# Tuning a nanobody against an AbiEii/AbiGii family toxin

The target is a nucleotidyl transferase AbiEii/AbiGii toxin family protein from Nonomuraea.

Target sequence: MRIPAWHAQAIEDVVPFLNRHGLLLVGGYSMQAHGIVDRPSVDLDFAYTGGEPCLRMAALLADEYRAHGYSAAVSAGLLVSRLRIEAPWFPEGEVLEVDVLQRPAHTLDLAGAPIEVEIRPGSRVRTVSHEDAIGQKMIAVLSRFEPRDYLDVYGAAGSHTYEELEALGLARMKDRDPDGVLDLFASIRLPRAADMLVDDLAPYGVAEERVVELRKWIAAWRDDLTRRLGDGSGR

Starting nanobody, numbered sequentially like the target: QVQLVESGGGLVQPRGSLRLSCAASGFTRRPLMVSWYRQAPGKEREMVSTIFTSSGRTNYSDSVKGRFTISRDNAKNTVYLHMNSLKPEDTAVYYCNALSLRGNPWGQGTQVTVSS

A model of the two together, with the target as the first chain:
């Protein structure tokens, strides 16, 4: 994995806590661990499905970090809370963001049981299955606009169709109307993503030609989905 | 109106086999994904197997991997679950679920009972 030693340490220090509370690695490092992407990540993402309020889970995780010599500040949200952690062994001035994500029941193991992956030699963390990792990323792709999310799901383009990617996300968004989600995705998000700039991916060291390939893949997705929505327009 | 109808359940001996069918009707478009779930008495509904309708790619829960096979006949709009090497633990009501652009309907369920 492409993971700085201080990020790896921040995961390792809390593995017992993660296991006790049913928190699973998701996001960029989960996608890396499955071999779907090869890019640096700037934050840590942990998800759970239990009833513990997200604010409370984040506060407990912050206490766990403080017990390991970190400082931690919590920004509470309803379903996403963020920690900003620092430690004396971090590079000077660096702060690590740690997101705690509360998910609906059964959305972290819909396609398979959680697995253990190696962060670095001799160091393991629990994460979602391969298909569940893609599904979790697709929730973000269908819900917001973030250029790196498209880079991440492009890592699954060789093994998944556009319809499969849509289905993986939508299956985890059962409180939403699929038609409404896909209409917004086709009309707003995909067109915006097809116009992304090379600089939008600069932090990840992506070559210009790969950004061009990604944009073509996204534009083809927009055209394909637009056609599919129009063809079935018994609305 | 969109409907899913499961069939093929019944009483079977341990190590026996059954084939469940999920017949879809009323869809203007093929579902994106069709899944089998099961619910044993006193337990929550759990995923058993999934098939993507465009590619035919499948997923299985660990508890059934190697014993169950999901397949689709596009011409008949039917998804099958071949269940082999059945165990008493497989006793449940089996439901199919379709994810489509027009909703996420469930079938009524079909009972599978594996005698102990």
């Amino acid at each position: 994995m492409r993971i700085p030693a201080w990020h790896a340490q921040a995961i390792e220090d809390v593995v017992p806590f993660l296991n006790r509370h049913g928190l699973l690695l998701v996001g960029g490092y989960s996608m890396q661990a499955h071999g779907i992407v090869d890019r640096p990540s700037v934050d840590l993402d942990f998800a759970y499905t239990g009833g513990e309020p997200c604010l409370r889970m984040a506060a407990l995780l912050a206490d766990e970090y403080r017990a390991h010599g970190y400082s931690a500040a919590v920004s509470a949200g309803l379903l996403v809370s963020r920690l900003r952690i620092e430690a004396p062994w971090f590079p000077e001035g660096e702060v690590l963001e740690v997101d705690v994500l509360q998910r609906p029941a059964h959305t972290l193991d819909l396609a398979g049981a959680p697995i253990e992956v190696e962060i670095r030699p001799g160091s393991r963390v629990r994460t979602v299955s391969h298909e569940d990792a893609i599904g979790q990323k697709m929730i973000a792709v269908l819900s917001r606009f973030e250029p790196r999310d498209y880079l991440d799901v492009y890592g699954a383009a060789g093994s998944h169709t556009y319809e499969e990617l849509e289905a993986l996300g939508l299956a985890r968004m059962k409180d939403r109307d699929p038609d409404g989600v896909l209409d917004l995705f086709a009309s707003i998000r995909l067109p915006r993503a097809a116009d992304m700039l090379v600089d939008d991916l600069a932090p990840y060291g992506v070559a210009e030609e790969r950004v061009v390939e990604l944009r073509k893949w996204i534009a083809a997705w927009r055209d394909d989905l637009t056609r599919r929505l129009g063809d079935g327009s018994g609305r | 109106q969109v409907q899913l109808v499961e069939s093929g359940g019944g009483l079977v001996q341990p190590r026996g086999s059954l084939r469940l069918s999920c017949a879809a009707s009323g869809f203007t478009r093929r579902p994106l994904m069709v899944s089998w779930y099961r619910q044993a008495p006193g337990k929550e509904r759990e995923m058993v197997s999934t098939i993507f309708t465009s590619s035919g790619r499948t997923n299985y829960s660990d508890s059934v991997k190697g014993r169950f096979t999901i397949s689709r006949d596009n011409a008949k709009n039917t998804v099958y679950l071949h269940m082999n090497s059945l165990k008493p633990e497989d006793t449940a009501v089996y439901y199919c679920n379709a994810l489509s652009l027009r909703g996420n309907p469930w079938g009524q369920g079909t009972q599978v009972t594996v005698s102990s």

All structures and effects on binding here are computed predictions, not measurements.

## 1. R102Q

After R102Q, how well is the nanobody expected to bind?

Prediction: Probably better than before. In CDR3, Arg102 forms a salt bridge with target Asp179 and lies against target Arg235, whereas glutamine finds no lasting partner. Binder Arg29 also rearranges, giving up a hydrogen bond to the target's Arg228 backbone and pairing with its Glu163. These contacts don't clearly explain the gain. This variant becomes the reference.

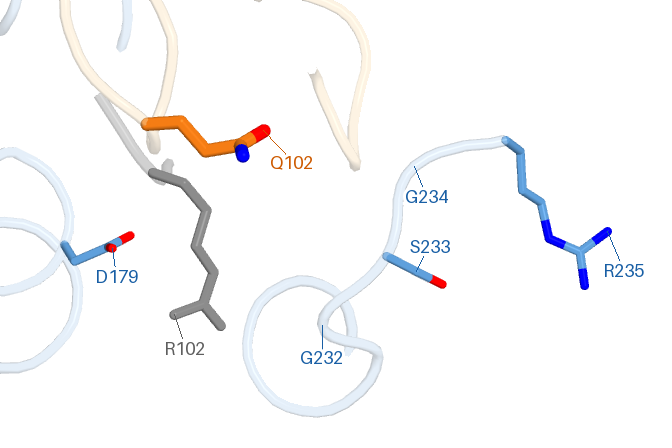
R102Q, with the old side chain gray, the new one orange, and target residues including Asp179 and Arg235 blue. Here and below, any dashes link polar atoms that lie close in one sampled model; the discussion ignores those that don't recur across predictions.

## 2. R30Q + L99F + N104T

Is predicted binding lower or higher after R30Q + L99F + N104T?

Prediction: Much lower. In the reference, Arg30 hydrogen-bonds to the target's Arg235 backbone, Leu99 rests on its Ala167, Leu170 and Ala171, and Asn104 grazes its Lys174. The variant cannot be placed reliably, and no single substitution can be blamed.

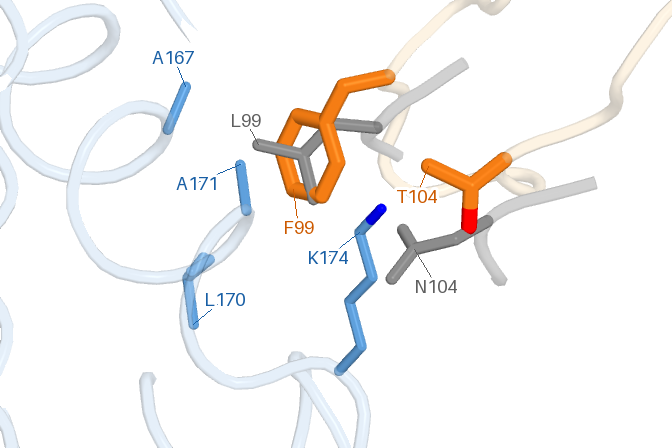
L99F + N104T near target Ala167, Leu170, Ala171 and Lys174.

## 3. R29F

Is modelled binding preserved, improved or reduced following R29F?

Prediction: Reduced. Arg29 in CDR1 pairs with target Glu163 and touches target Ser233 and Gly234. Phenylalanine cannot form that salt bridge, which may be why the pose becomes uncertain here.

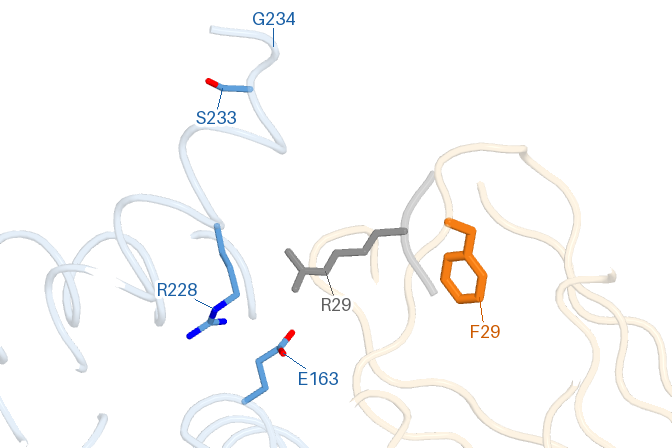
R29F near target Glu163, Ser233 and Gly234.

## 4. R30Y + N97D + L99F

How well should the nanobody bind with R30Y + N97D + L99F?

Prediction: Probably far less well. The substitutions remove the arginine bonded to target Arg235, put an acid near target Lys174, and again enlarge binder Leu99. No dependable pose emerges. The ring at 99 may fit poorly, but it is not tested alone.

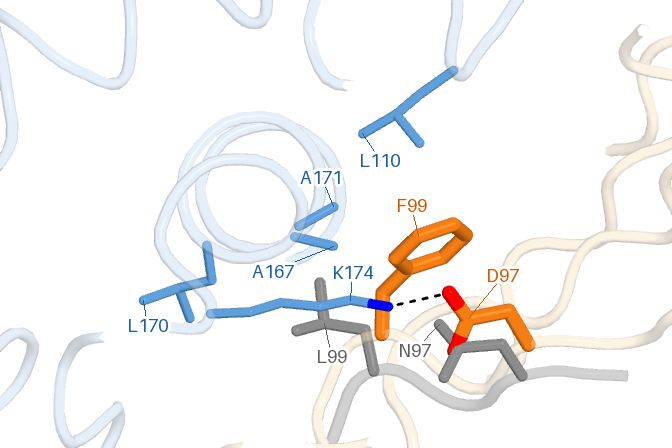
L99F + N97D near target Ala167, Leu170 and Lys174.

## 5. S55Y

Does S55Y lower or raise predicted binding?

Prediction: It lowers it sharply. Ser55 in CDR2 hydrogen-bonds to target Glu164. Tyrosine holds its hydroxyl much farther out, probably too far to keep that bond, and the nanobody no longer docks convincingly.

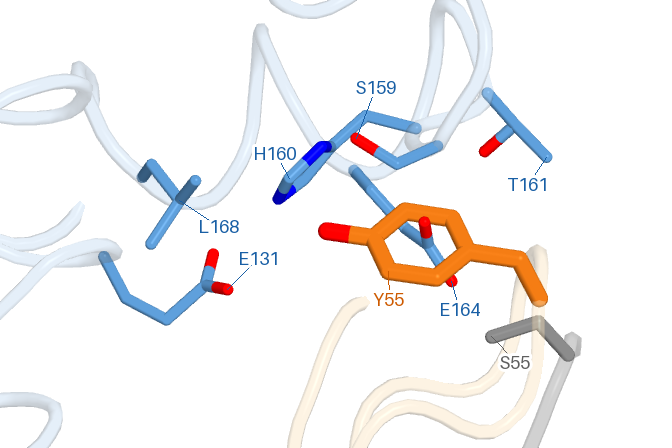
S55Y laid onto the reference pose, near target Thr161 and Glu164.

## 6. R29E + N97Y + L101M

Does R29E + N97Y + L101M preserve, improve or reduce modelled binding?

Prediction: It greatly reduces it. Glutamate replaces the positive partner of target Glu163, plausibly turning attraction into repulsion. Binder Asn97 and Leu101 only skim the target, but without a trustworthy pose their share is unknown.

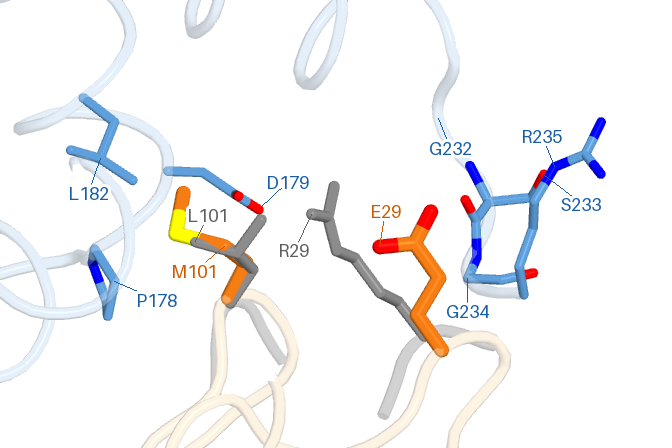
L101M + R29E laid onto the reference pose, near target Asp179, Leu182 and Gly234.

## 7. R29F + S55T

After R29F + S55T, how well is the nanobody expected to bind?

Prediction: Probably much less well. The arginine paired with target Glu163 is gone again, and threonine adds a methyl beside the hydroxyl that meets target Glu164. The pose is too uncertain to read new contacts.

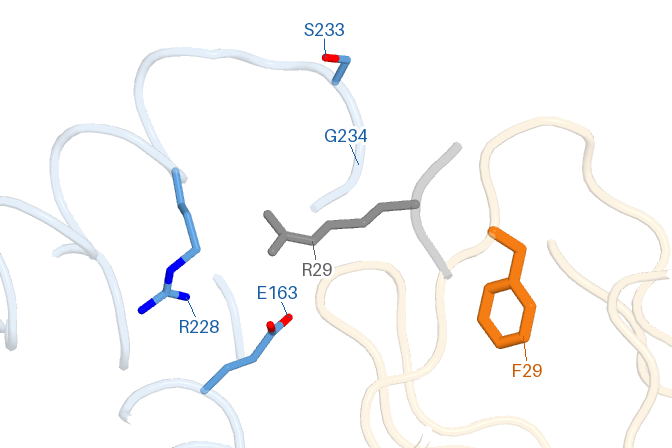
R29F with target Glu163, Arg228 and Gly234.

## 8. R29K + R57Y + L101N

Is predicted binding lower or higher after R29K + R57Y + L101N?

Prediction: Far lower. Binder Arg57 forms a salt bridge with target Glu131 and a hydrogen bond to the target's Ser159 backbone. Losing it could explain the unsettled pose, since lysine keeps the charge at 29 and Leu101 makes little contact, though neither is ruled out.

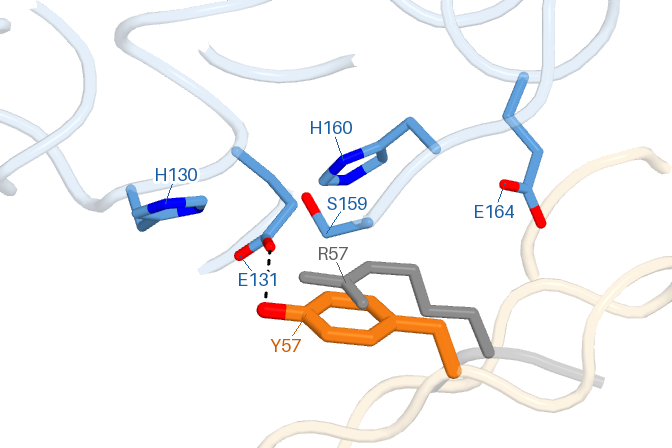
R57Y near target Glu131, Ser159 and Glu164.

## 9. L32Y + S54I

Is modelled binding preserved, improved or reduced following L32Y + S54I?

Prediction: Strongly reduced. Binder Leu32 sits against target Glu163 and Ala167, and binder Ser54 brushes the same glutamate. Both replacements are bulkier and may crowd the helix, but no clear pose confirms this.

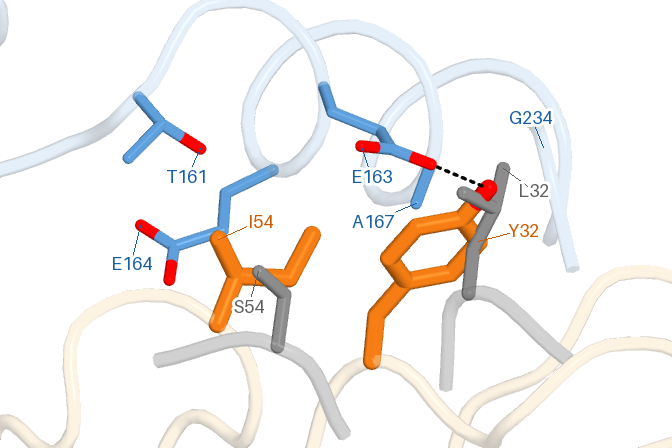
L32Y + S54I near target Thr161, Glu163 and Ala167.

## 10. L32I + L101F + N104Q

How well should the nanobody bind with L32I + L101F + N104Q?

Prediction: Probably less well. Ile32 adds contact with the target's Glu164, Phe101 meets its Glu163, Leu170 and Leu182, and Gln104 hydrogen-bonds to its Ala171 backbone. Meanwhile, binder Arg57 loses target His160 and binder Leu99 loses target Leu170. The new contacts seem to come at the expense of established packing.

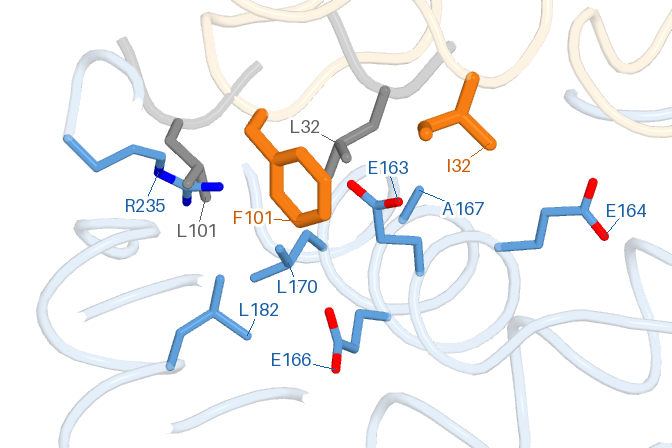
L101F + L32I near target Glu163, Leu170 and Leu182.

## 11. R29F + S55T + Q102R

Does R29F + S55T + Q102R lower or raise predicted binding?

Prediction: It raises it greatly. The nanobody shifts, and the restored Arg102 lies against the target's Asp179, pairs with its Asp183 and hydrogen-bonds to its Leu229 backbone. Thr55 keeps the bond to target Glu164 and adds packing. Phe29 has no stable contact, but binder Arg30 takes over target Glu163, while binder Met33 and Ser54 gain target Ala167 and Thr161, respectively.

Only Q102R separates this from variant 7, so arginine makes the difference in this background. Given variant 1, its value apparently depends on the pose. This is the new reference.

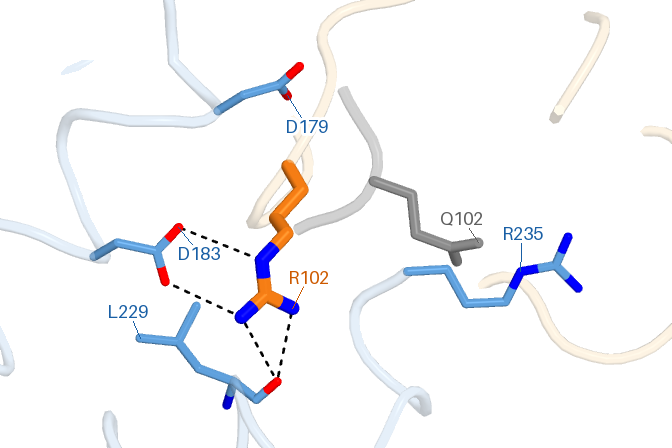
Q102R near target Asp179, Asp183 and Leu229, with the old binder laid onto the new pose.

## 12. S54T

Does S54T preserve, improve or reduce modelled binding?

Prediction: It reduces it severely. Binder Ser54 hydrogen-bonds to target Thr161 and nestles against target Glu163. Threonine retains a hydroxyl yet yields no reliable pose, suggesting there is no room for its methyl.

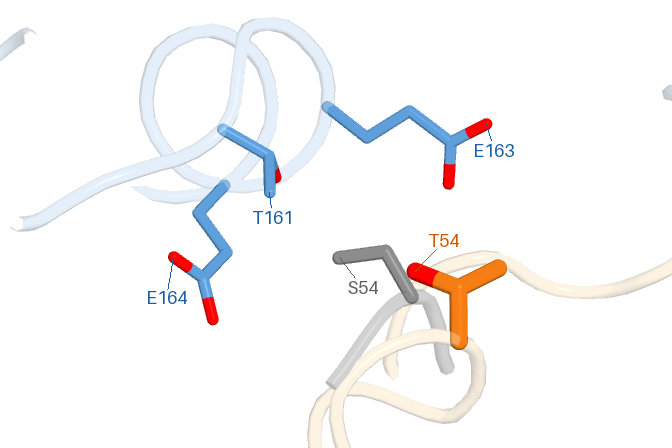
S54T laid onto the reference pose, near target Thr161 and Glu163.

## 13. R57S + L99F + N104F

After R57S + L99F + N104F, how well is the nanobody expected to bind?

Prediction: Probably far less well. Serine cannot keep Arg57's salt bridge, now with target Glu164, and rings replace Leu99 on the target helix and Asn104 near target Pro178. Any of these could account for the poorly defined complex.

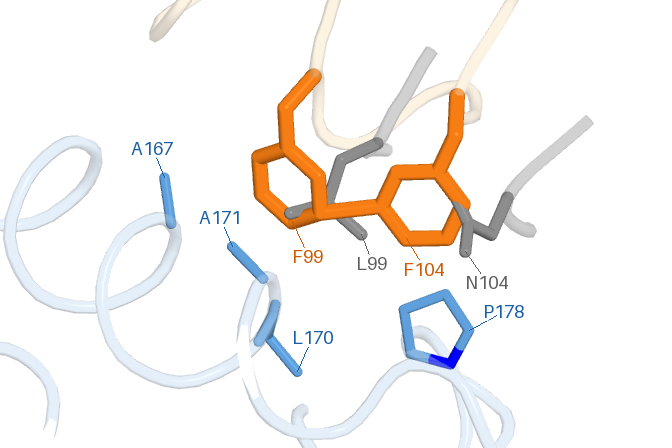
L99F + N104F near target Ala167, Leu170 and Pro178.

## 14. V34T + G103S

Is predicted binding lower or higher after V34T + G103S?

Prediction: Higher. Before and after, binder position 34 has no persistent target contact and position 103 just grazes target Pro178. The contacts don't explain the gain, though an effect on loop shape is possible. Both substitutions join the reference.

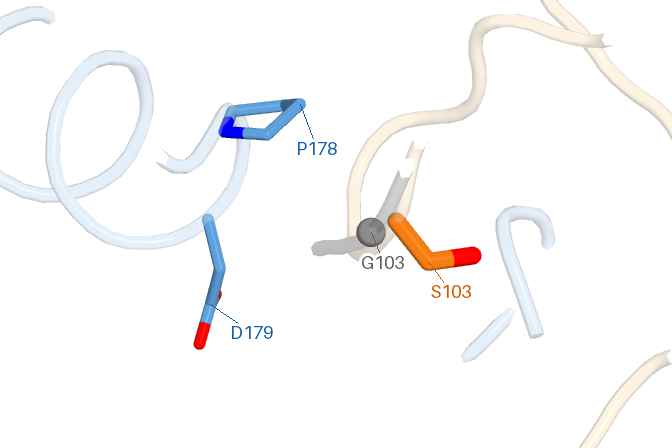
G103S near target Pro178 and Asp179.

## 15. F52L + T55S

Is modelled binding preserved, improved or reduced following F52L + T55S?

Prediction: Greatly reduced. Binder Phe52 covers target Glu164, Ala167 and Leu168, while leucine reaches only Glu164. Ser55 keeps the hydrogen bond to that glutamate but loses the packing, and binder Leu101 loses its backbone bond to target Asp179. Thinner coverage of the helix is a likely cause.

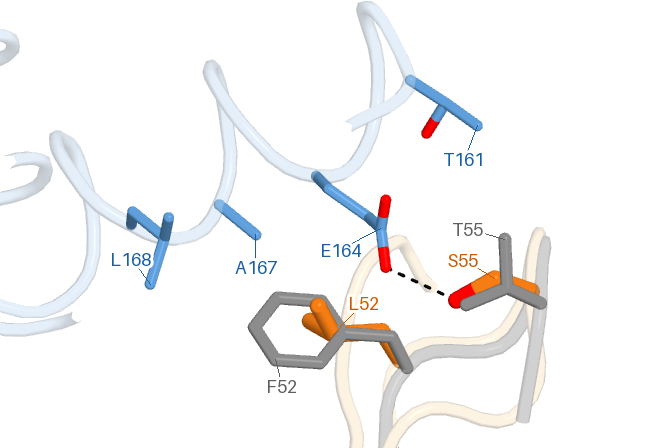
F52L + T55S near target Glu164, Ala167 and Leu168.

## 16. F29L + T55R + L101S

How well should the nanobody bind with F29L + T55R + L101S?

Prediction: Probably much less well. In this reference, Phe29 touches target Arg235, and Leu101 tucks against target Leu182, Arg228, Leu229 and Gly234. Serine would give up most of that leucine's packing, and arginine may be too long for position 55 despite the nearby target Glu164. No credible pose separates these effects.

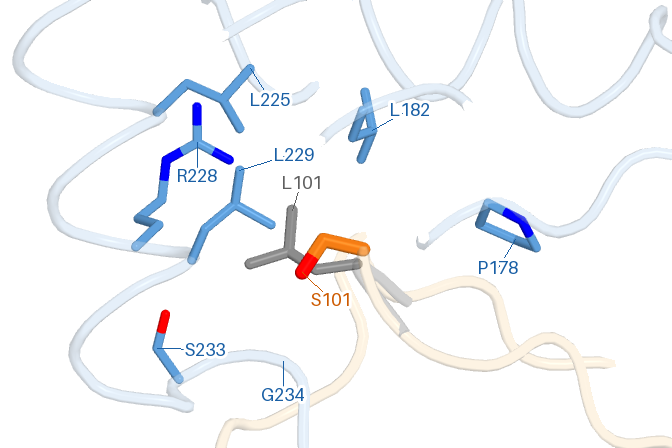
L101S laid onto the reference pose, near target Leu182, Arg228 and Leu229.

## 17. S54G

Does S54G lower or raise predicted binding?

Prediction: It lowers it sharply. Glycine has no hydroxyl for target Thr161, and the nanobody shifts. Binder Leu101 loses its backbone bond to target Asp179, and binder Arg102 its salt bridge to target Asp183. One small CDR2 side chain thus appears to help position CDR3.

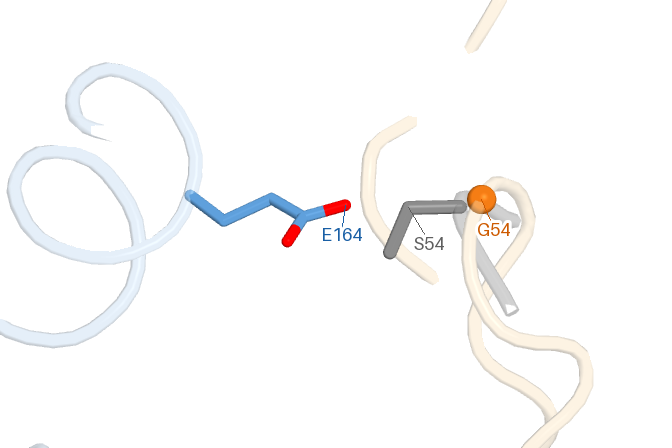
S54G near target Glu164, with the old binder laid onto the new pose.

## What this target wants

The best design is variant 14, carrying R29F + V34T + S55T + G103S and predicted to bind far better than the start.

Final sequence: QVQLVESGGGLVQPRGSLRLSCAASGFTFRPLMTSWYRQAPGKEREMVSTIFTSTGRTNYSDSVKGRFTISRDNAKNTVYLHMNSLKPEDTAVYYCNALSLRSNPWGQGTQVTVSS

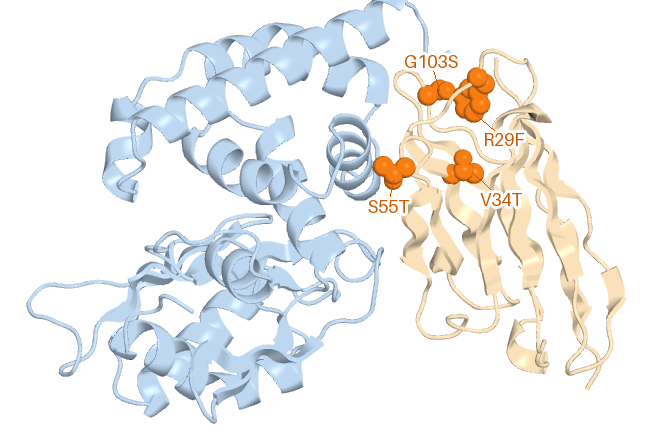
The final complex, with the target pale blue, the binder pale orange and side chains that differ from the start as orange spheres.

The predictions favor arginines facing the target's acids: binder Arg30 at Glu163, Arg57 at Glu164, and Arg102 at Asp179 and Asp183. The benefit of Arg102 depends on context and appears alongside Phe29 and Thr55.

They also favor hydrophobic cover around target Ala167, supplied by binder Leu32, Met33, Phe52 and Leu99, with binder Leu101 against target Leu182 and Leu229. Small hydroxyl side chains suit the start of the Ala167 helix, where binder Ser54 meets target Thr161 and binder Thr55 meets target Glu164.

The clearest things to avoid are enlarging or removing the Ser54 side chain and putting a bulky residue at 55. Variants that place phenylalanine at 99, shrink Phe52, or replace Arg57 or Leu101 also fare worse in the predictions, although those substitutions always come with others.